# Minibinder design against Suttonella acyl-ACP thioesterase

The target was acyl-ACP thioesterase from Suttonella.

Target sequence: MPKEIIFRHQFPITIRWGDMDAYQHVNNTLFFRYLESARFAYFEQYVLPLIGGKIPMIVLAEMQCKFEAEIVYPAELVVKSKISRLGRSSFDVYAEIWNAGKRCAQSTAVMVWLNPESKRPEAVPEIVAQAIRTLEHLA

Starting binder: HNSSSSSEAKKIRLERLIQQLEIHLAILIDYLEDGKNSEKSKKIIKTLIEAIINTIKKIKEVLQ

Backbone model:
Amino acid sequence: MPKEIIFRHQFPITIRWGDMDAYQHVNNTLFFRYLESARFAYFEQYVLPLIGGKIPMIVLAEMQCKFEAEIVYPAELVVKSKISRLGRSSFDVYAEIWNAGKRCAQSTAVMVWLNPESKRPEAVPEIVAQAIRTLEHLA
Amino acid sequence: HNSSSSSEAKKIRLERLIQQLEIHLAILIDYLEDGKNSEKSKKIIKTLIEAIINTIKKIKEVLQ
Repeated sequence: MPKEIIFRHQFPITIRWGDMDAYQHVNNTLFFRYLESARFAYFEQYVLPLIGGKIPMIVLAEMQCKFEAEIVYPAELVVKSKISRLGRSSFDVYAEIWNAGKRCAQSTAVMVWLNPESKRPEAVPEIVAQAIRTLEHLA
Repeated sequence: HNSSSSSEAKKIRLERLIQQLEIHLAILIDYLEDGKNSEKSKKIIKTLIEAIINTIKKIKEVLQ
């Protein structure tokens, strides 16, 4: 049986008419904004409560997006997000953008947890790392 | 002050470069420790790690 990716975080986005460009579909640069909003929502739900509500210092080191289908106003999007890899200080956020049952994009963001004072990479706090491993069924 | 400002701007740019290098170094170390790499991929990753460490050392020597 094919294994489907299980997403425990799904973030709704209502697009605006002004999100479309001159070719009358959503400008590709806005896909990154939708993905960013979903990442913040993910962290707010599953990470921030574990560290006292403080916004952690996390940098985006690398991001790619595969554009698979155009989006046209009006649309109700769902961004489905998960952490797909968790290292000591780095992790990947995998996400898909869906419009009415059609996948329009898939993306990976490579992120690194930083010490807020030194600005240097540091280990993801163990309480956060363990919660993510449990949530995402990682080793 | 103008000379000091130019030198300080270059120092800040070099310090940002070190930070970027350290971020990528942390990612590469995590990939290496992941254990899912072929022997050839491990050798490439280790070579990149060594090159980044050496580059950071050279930049720090300039900043001293």

All structures here were modelled, and every statement about binding came from a computed assessment of the interface, with nothing measured.

## Helix 1 and the target's loops

The first candidate changed H to L at position 24 and A to E at position 26, and predicted binding was far weaker. In the starting design, binder H24 had grazed target A61, and binder A26 had rested against target P121. The candidate had no reliable pose. A longer, charged side chain may have fitted poorly against the proline, but the two substitutions were not tested separately.

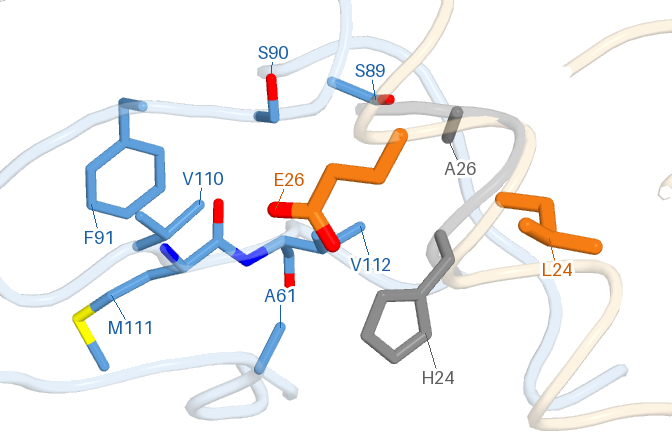
H to L at 24 and A to E at 26, overlaid on the earlier pose near target A61, S90 and V112, with old side chains gray, new ones orange and target residues blue. The close-ups each come from a single predicted structure, whose polar contacts are dashed; the description keeps to bonds found in a majority of the models.

Changing E to F at position 22 left predicted affinity about the same. The glutamate had lain against target R120 and P121 and formed a salt bridge with the arginine. Phenylalanine kept the packing without the charge pair, while binder Y31 gained hydrogen bonds to target R85 and D92. The salt bridge appeared replaceable, and the baseline was kept.

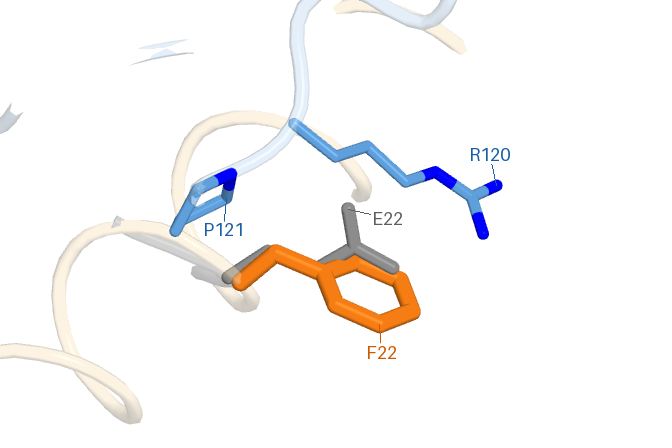
E to F at position 22, with target R120 and P121.

D to L at position 30 was computed to be strongly unfavorable. The aspartate had nestled against target G87 and R88, hydrogen bonding to the backbone of R88, S89 and S90 and to the S90 side chain. Leucine is similar in size but cannot make such bonds, and the model could not place this binder with confidence. The carboxylate probably anchored helix 1 to this loop.

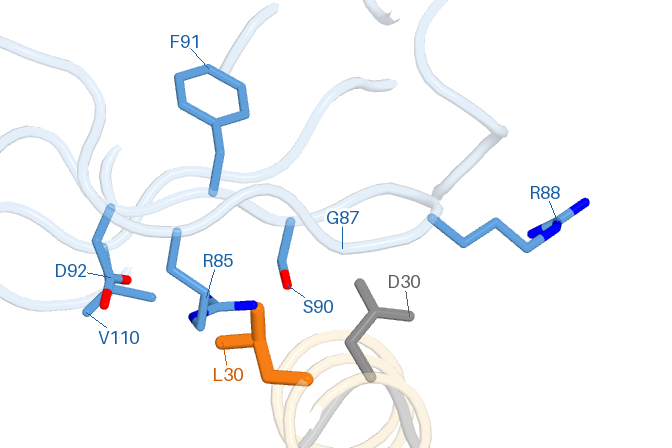
D to L at position 30, overlaid on the earlier pose beside target G87, R88 and S90.

With Q to E at position 19, predicted binding was essentially unchanged, and the baseline stayed. Both side chains only brushed target K119. A negative charge near a lysine can form a salt bridge, but none appeared here.

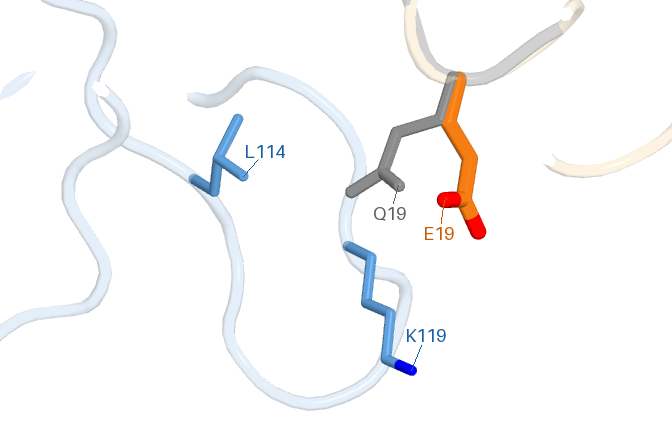
Q to E at position 19, with target L114 and K119.

Predicted affinity was much lower for a candidate combining I to E at position 27 with Y to F at position 31. Binder I27 had sat on target V110 and V112, and binder Y31 against target R85. No dependable pose emerged. Burying a charge against two valines was a plausible cause, although the loss of the tyrosine hydroxyl could also have contributed.

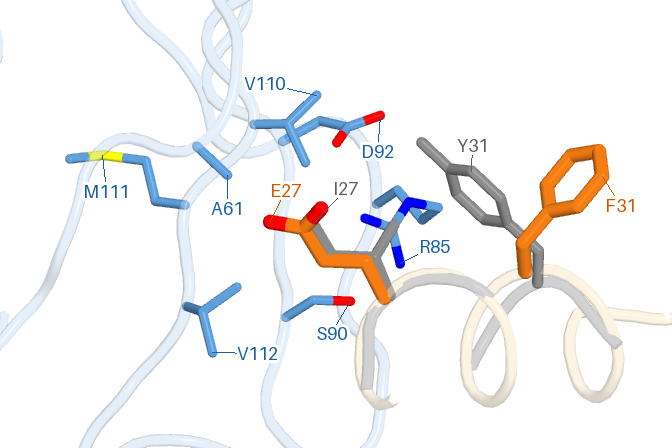
I to E at 27 and Y to F at 31, overlaid on the earlier pose near target R85, D92, V110 and V112.

The next candidate paired I to F at position 23 with D to E at position 30, and it too was computed to be highly unfavorable. Binder I23 had contacted target V59 and V112, and binder D30 had held the target's R88–S90 loop. The new pose was too uncertain to read. Glutamate kept the charge but may have overshot the loop's bonding groups, or phenylalanine may have crowded the valines.

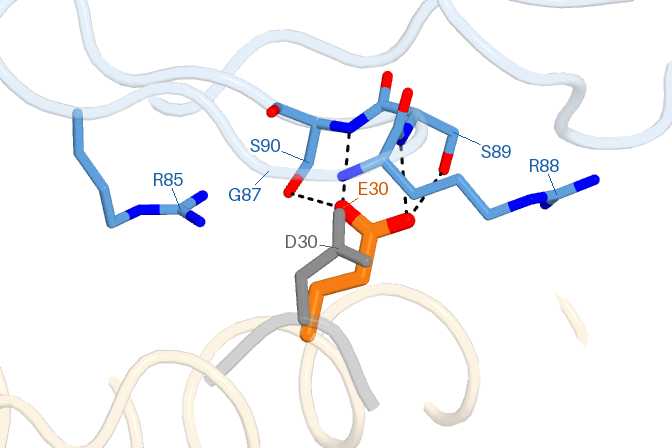
D to E at position 30, with target R85 and the G87–S90 stretch.

## Helix 2 and the target's strands

S to E at position 7, together with I to M at position 44, gave stronger predicted binding. Position 7 made no lasting target contact before or after. On helix 2, isoleucine 44 had made none either, whereas the longer, more flexible methionine reached target E62.

Helix 1 also gained contacts: binder I23 traded target V59 for P121, binder I27 added target S90, and binder Y31 hydrogen bonded to target D92. The methionine's reach offered one explanation, but neither substitution was isolated. Both were carried forward as the new baseline.

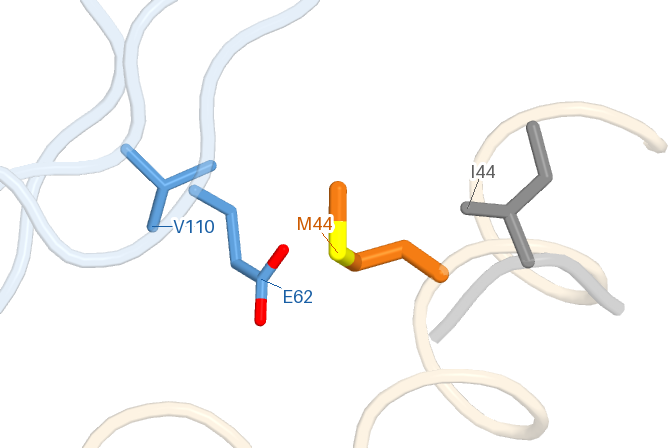
I to M at position 44 near target E62 and V110, with the old binder overlaid on the new pose.

Combining I to F at position 27 with K to L at position 40 made predicted affinity much lower than the baseline's. Binder I27 had touched target S90, V110 and V112; phenylalanine kept V110 and picked up A61. Binder K40 had hydrogen bonded to target T108, while leucine made no stable contact. Binder I23 also shifted from target P121 back to V59. The ring may have been too bulky for the strand surface, though its effect could not be separated from the lost hydrogen bond.

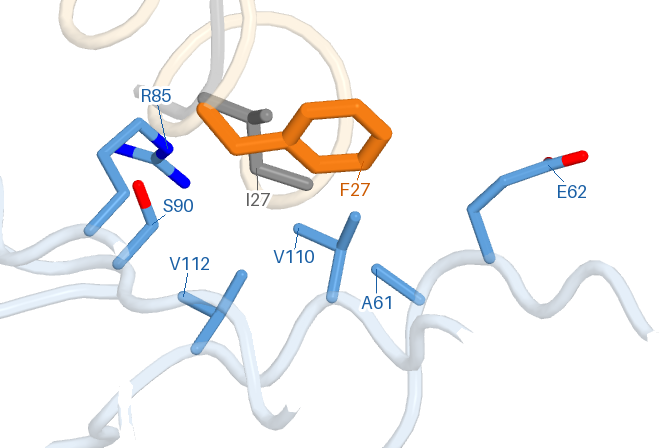
I to F at position 27, with target A61, S90, V110 and V112.

## The flanking loops and the binder's tail

A candidate with Q to M at position 19 and D to L at position 30 had far weaker predicted binding. In the baseline, binder Q19 had hydrogen bonded to the backbone of target K119, and binder D30 to the target's R88–S90 loop. Neither replacement suited those bonds, and the complex could not be modelled confidently. Leucine at 30 had already had this effect alone, so little could be learned about the methionine.

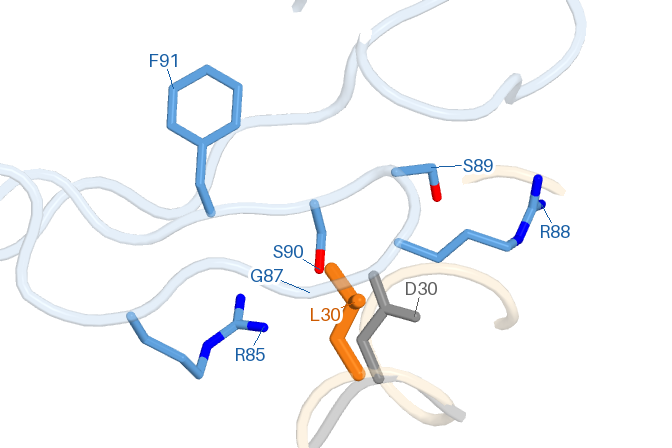
D to L at position 30, overlaid on the earlier pose beside target G87, R88, S89 and S90.

Q to S at position 64, the binder's last residue, was computed to be roughly neutral and was not kept. Neither side chain engaged the target consistently. Binder I23 lost its contact with target P121 at no apparent cost.

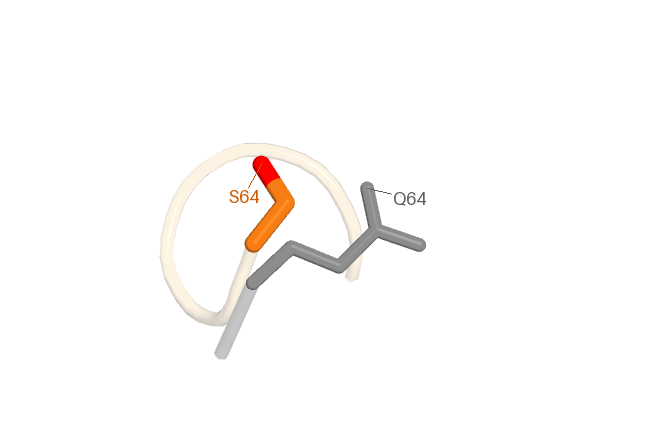
Q to S at binder position 64, with no target residue near enough to be drawn.

## The middle of helix 1

Predicted affinity hardly moved with I to V at position 23, so the baseline stood. Isoleucine had contacted target V112, L114 and P121, and the shorter valine settled on V59 and V112. Either branched aliphatic residue seemed to suit this nonpolar patch. The hydrogen bond from binder K40 to target T108 also disappeared, suggesting that it was not essential.

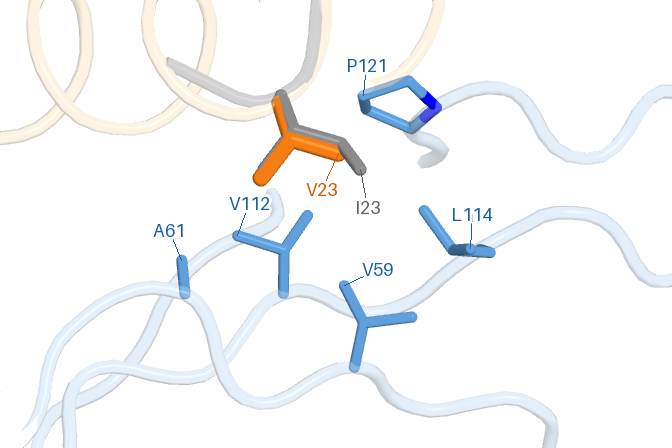
I to V at position 23, with target V59, V112, L114 and P121.

For I to E at position 29, predicted binding again matched the baseline, which was retained. Neither residue made lasting contact with the target, which probably explained why a charge was tolerated. Elsewhere, binder I23, D34 and K40 lost their contacts with target P121, R85 and T108, respectively.

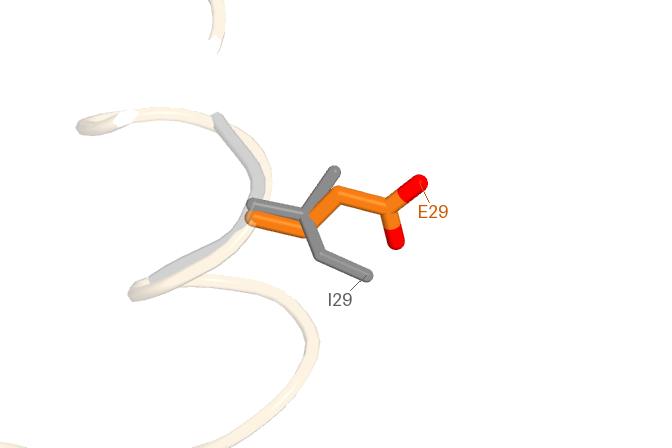
I to E at position 29, with no target residue near enough to be drawn.

I to A at position 27 was computed to be favorable. Isoleucine had pressed against target S90, V110 and V112, and alanine only skimmed them, but its neighbors gained contacts. Binder I23 gave up target P121 for V59 and A61, and binder H24 formed a hydrogen bond to the backbone of target A61.

A smaller side chain probably let the helix seat better on the strands. That reading also fitted the much lower predicted affinity of the candidates carrying glutamate or phenylalanine here, although each had a second substitution. This candidate became the baseline.

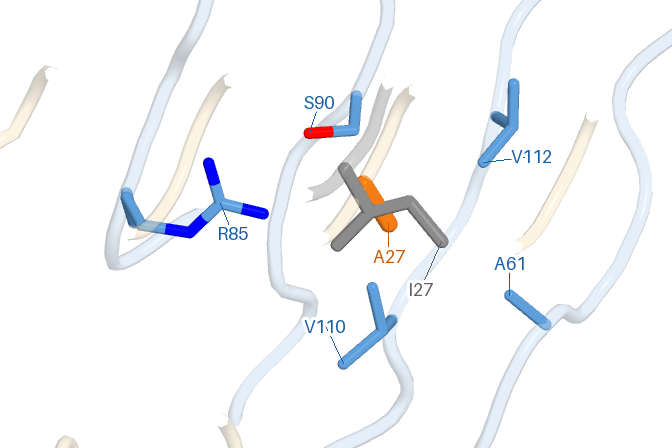
I to A at position 27, with target A61, S90, V110 and V112.

## Around the target's R85–D92 segment

Predicted binding was much weaker when D to F at position 30 was combined with M to I at position 44. Binder D30 had made its hydrogen bonds to the target's R88–S90 loop, and binder M44 now lay on target Q64 and V110. The candidate yielded no trustworthy pose. Phenylalanine could not satisfy the loop's polar groups, consistent with the other replacements at 30, but the return to isoleucine may have added to the loss.

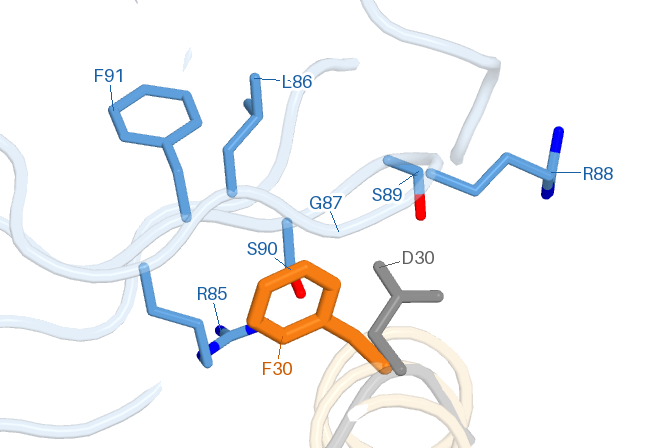
D to F at position 30, overlaid on the earlier pose beside target R85, G87, R88 and S90.

Y to R at position 31 lowered predicted affinity and was dropped. The tyrosine had lain across target R85, D92 and V110, with a hydrogen bond to D92. Arginine formed a salt bridge with D92 and still touched R85, but it lost V110 and placed its positive charge close to that of R85.

Binder I23 and H24 also lost their contacts with target A61, and binder E22 its packing against target R120. Repulsion and poorer packing seemed to outweigh the new charge pair.

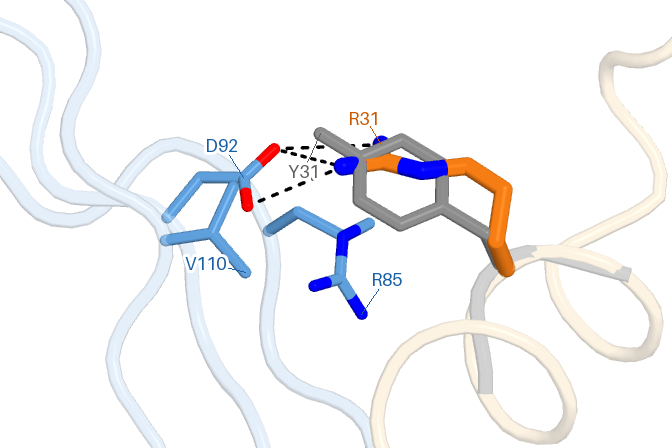
Y to R at position 31, with target R85, D92 and V110.

## The target's K119–P121 loop and the interface edges

Together, E to F at position 22 and D to Q at position 34 left predicted binding about level, and neither was kept. As before, phenylalanine lay against target R120 and P121 without the salt bridge. Glutamine kept the aspartate's contact with target R85 and added hydrogen bonds to R85 and the backbone of target L86. Binder M44 also reached target E62. The extra bonds brought no net gain, perhaps because they only replaced bonds to water.

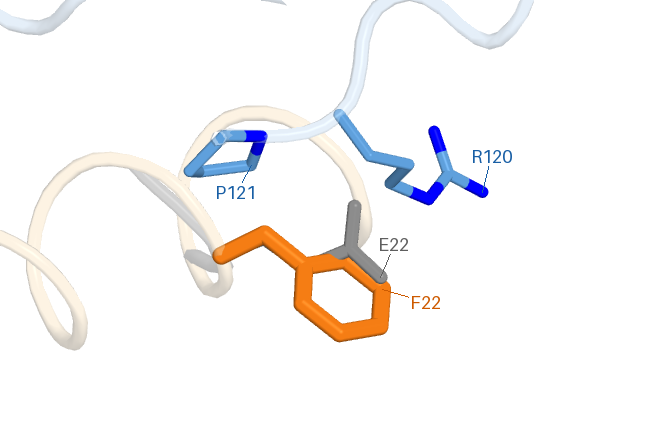
E to F at position 22, with target R120 and P121.

Q to G at position 19 was computed to make little difference, and the baseline remained. Removing the side chain eliminated the hydrogen bond to the backbone of target K119. On helix 2, binder M44 gained contacts with target E62 and T108, and binder T47 hydrogen bonded to target Q64. Either the lost bond mattered little or these contacts offset it.

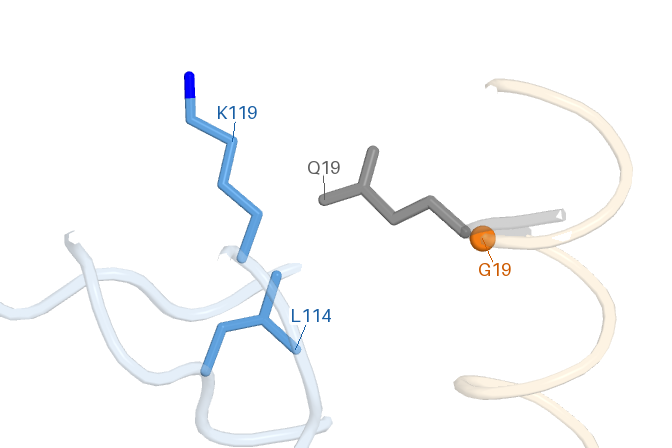
Q to G at position 19, with target L114 and K119.

With E to Y at position 22 and I to E at position 29, predicted affinity stayed near the baseline, and the pair was not adopted. Tyrosine kept the packing on target R120 and P121 and replaced the salt bridge with a hydrogen bond to R120. Position 29 still had no lasting contact, and binder D34 slipped away from target R85. Glutamate and both aromatic residues thus seemed to serve about equally well at 22.

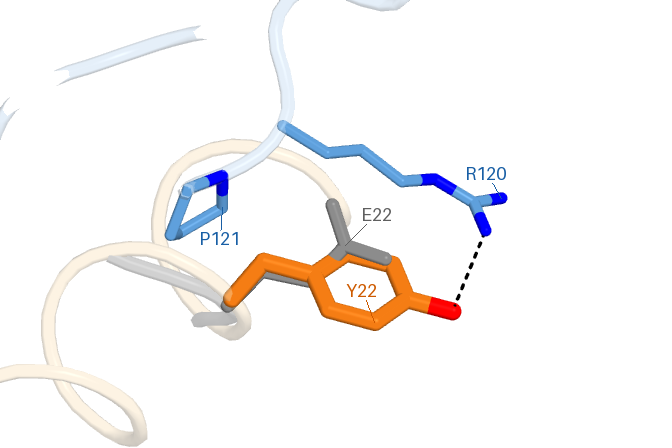
E to Y at position 22, with target R120 and P121.

## The whole interface

The best design carried S to E at position 7, I to A at position 27 and I to M at position 44. Its predicted binding was far stronger than the starting design's, and its interface was modelled with confidence.

Final binder: HNSSSSEEAKKIRLERLIQQLEIHLAALIDYLEDGKNSEKSKKMIKTLIEAIINTIKKIKEVLQ

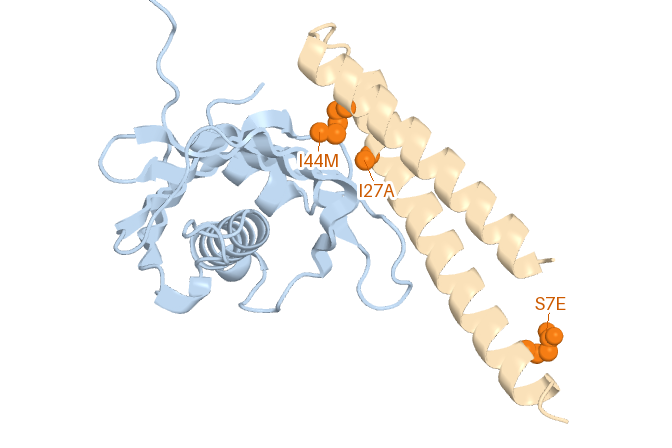
The final complex, with the target pale blue, the binder pale orange and the side chains that differ from the start as orange spheres.

The predictions favored aspartate at binder position 30, hydrogen bonded into the target's R88–S90 loop. Every candidate that replaced it lost a reliable pose, though only leucine was tested alone. At binder position 27, facing target V110 and V112, they favored small alanine over isoleucine. At 31 they favored tyrosine, spanning target R85, D92 and V110, over arginine.

Around this core, binder position 23 accepted isoleucine or valine against target V59 and V112. Binder H24 bonded to the backbone of target A61, and binder A26 fitted against target P121. On helix 2, binder M44 covered target Q64 and V110, with binder T47 and L48 against target E62, although the methionine's own contribution was never isolated. Binder position 22 accepted glutamate or an aromatic ring against target R120 and P121, and positions 19, 29, 34 and 64 tolerated change without predicted gain.

The predictions argued against losing the aspartate at 30, against a positive charge at 31 beside target R85 and, less certainly, against bulk or charge at binder positions 26 and 27.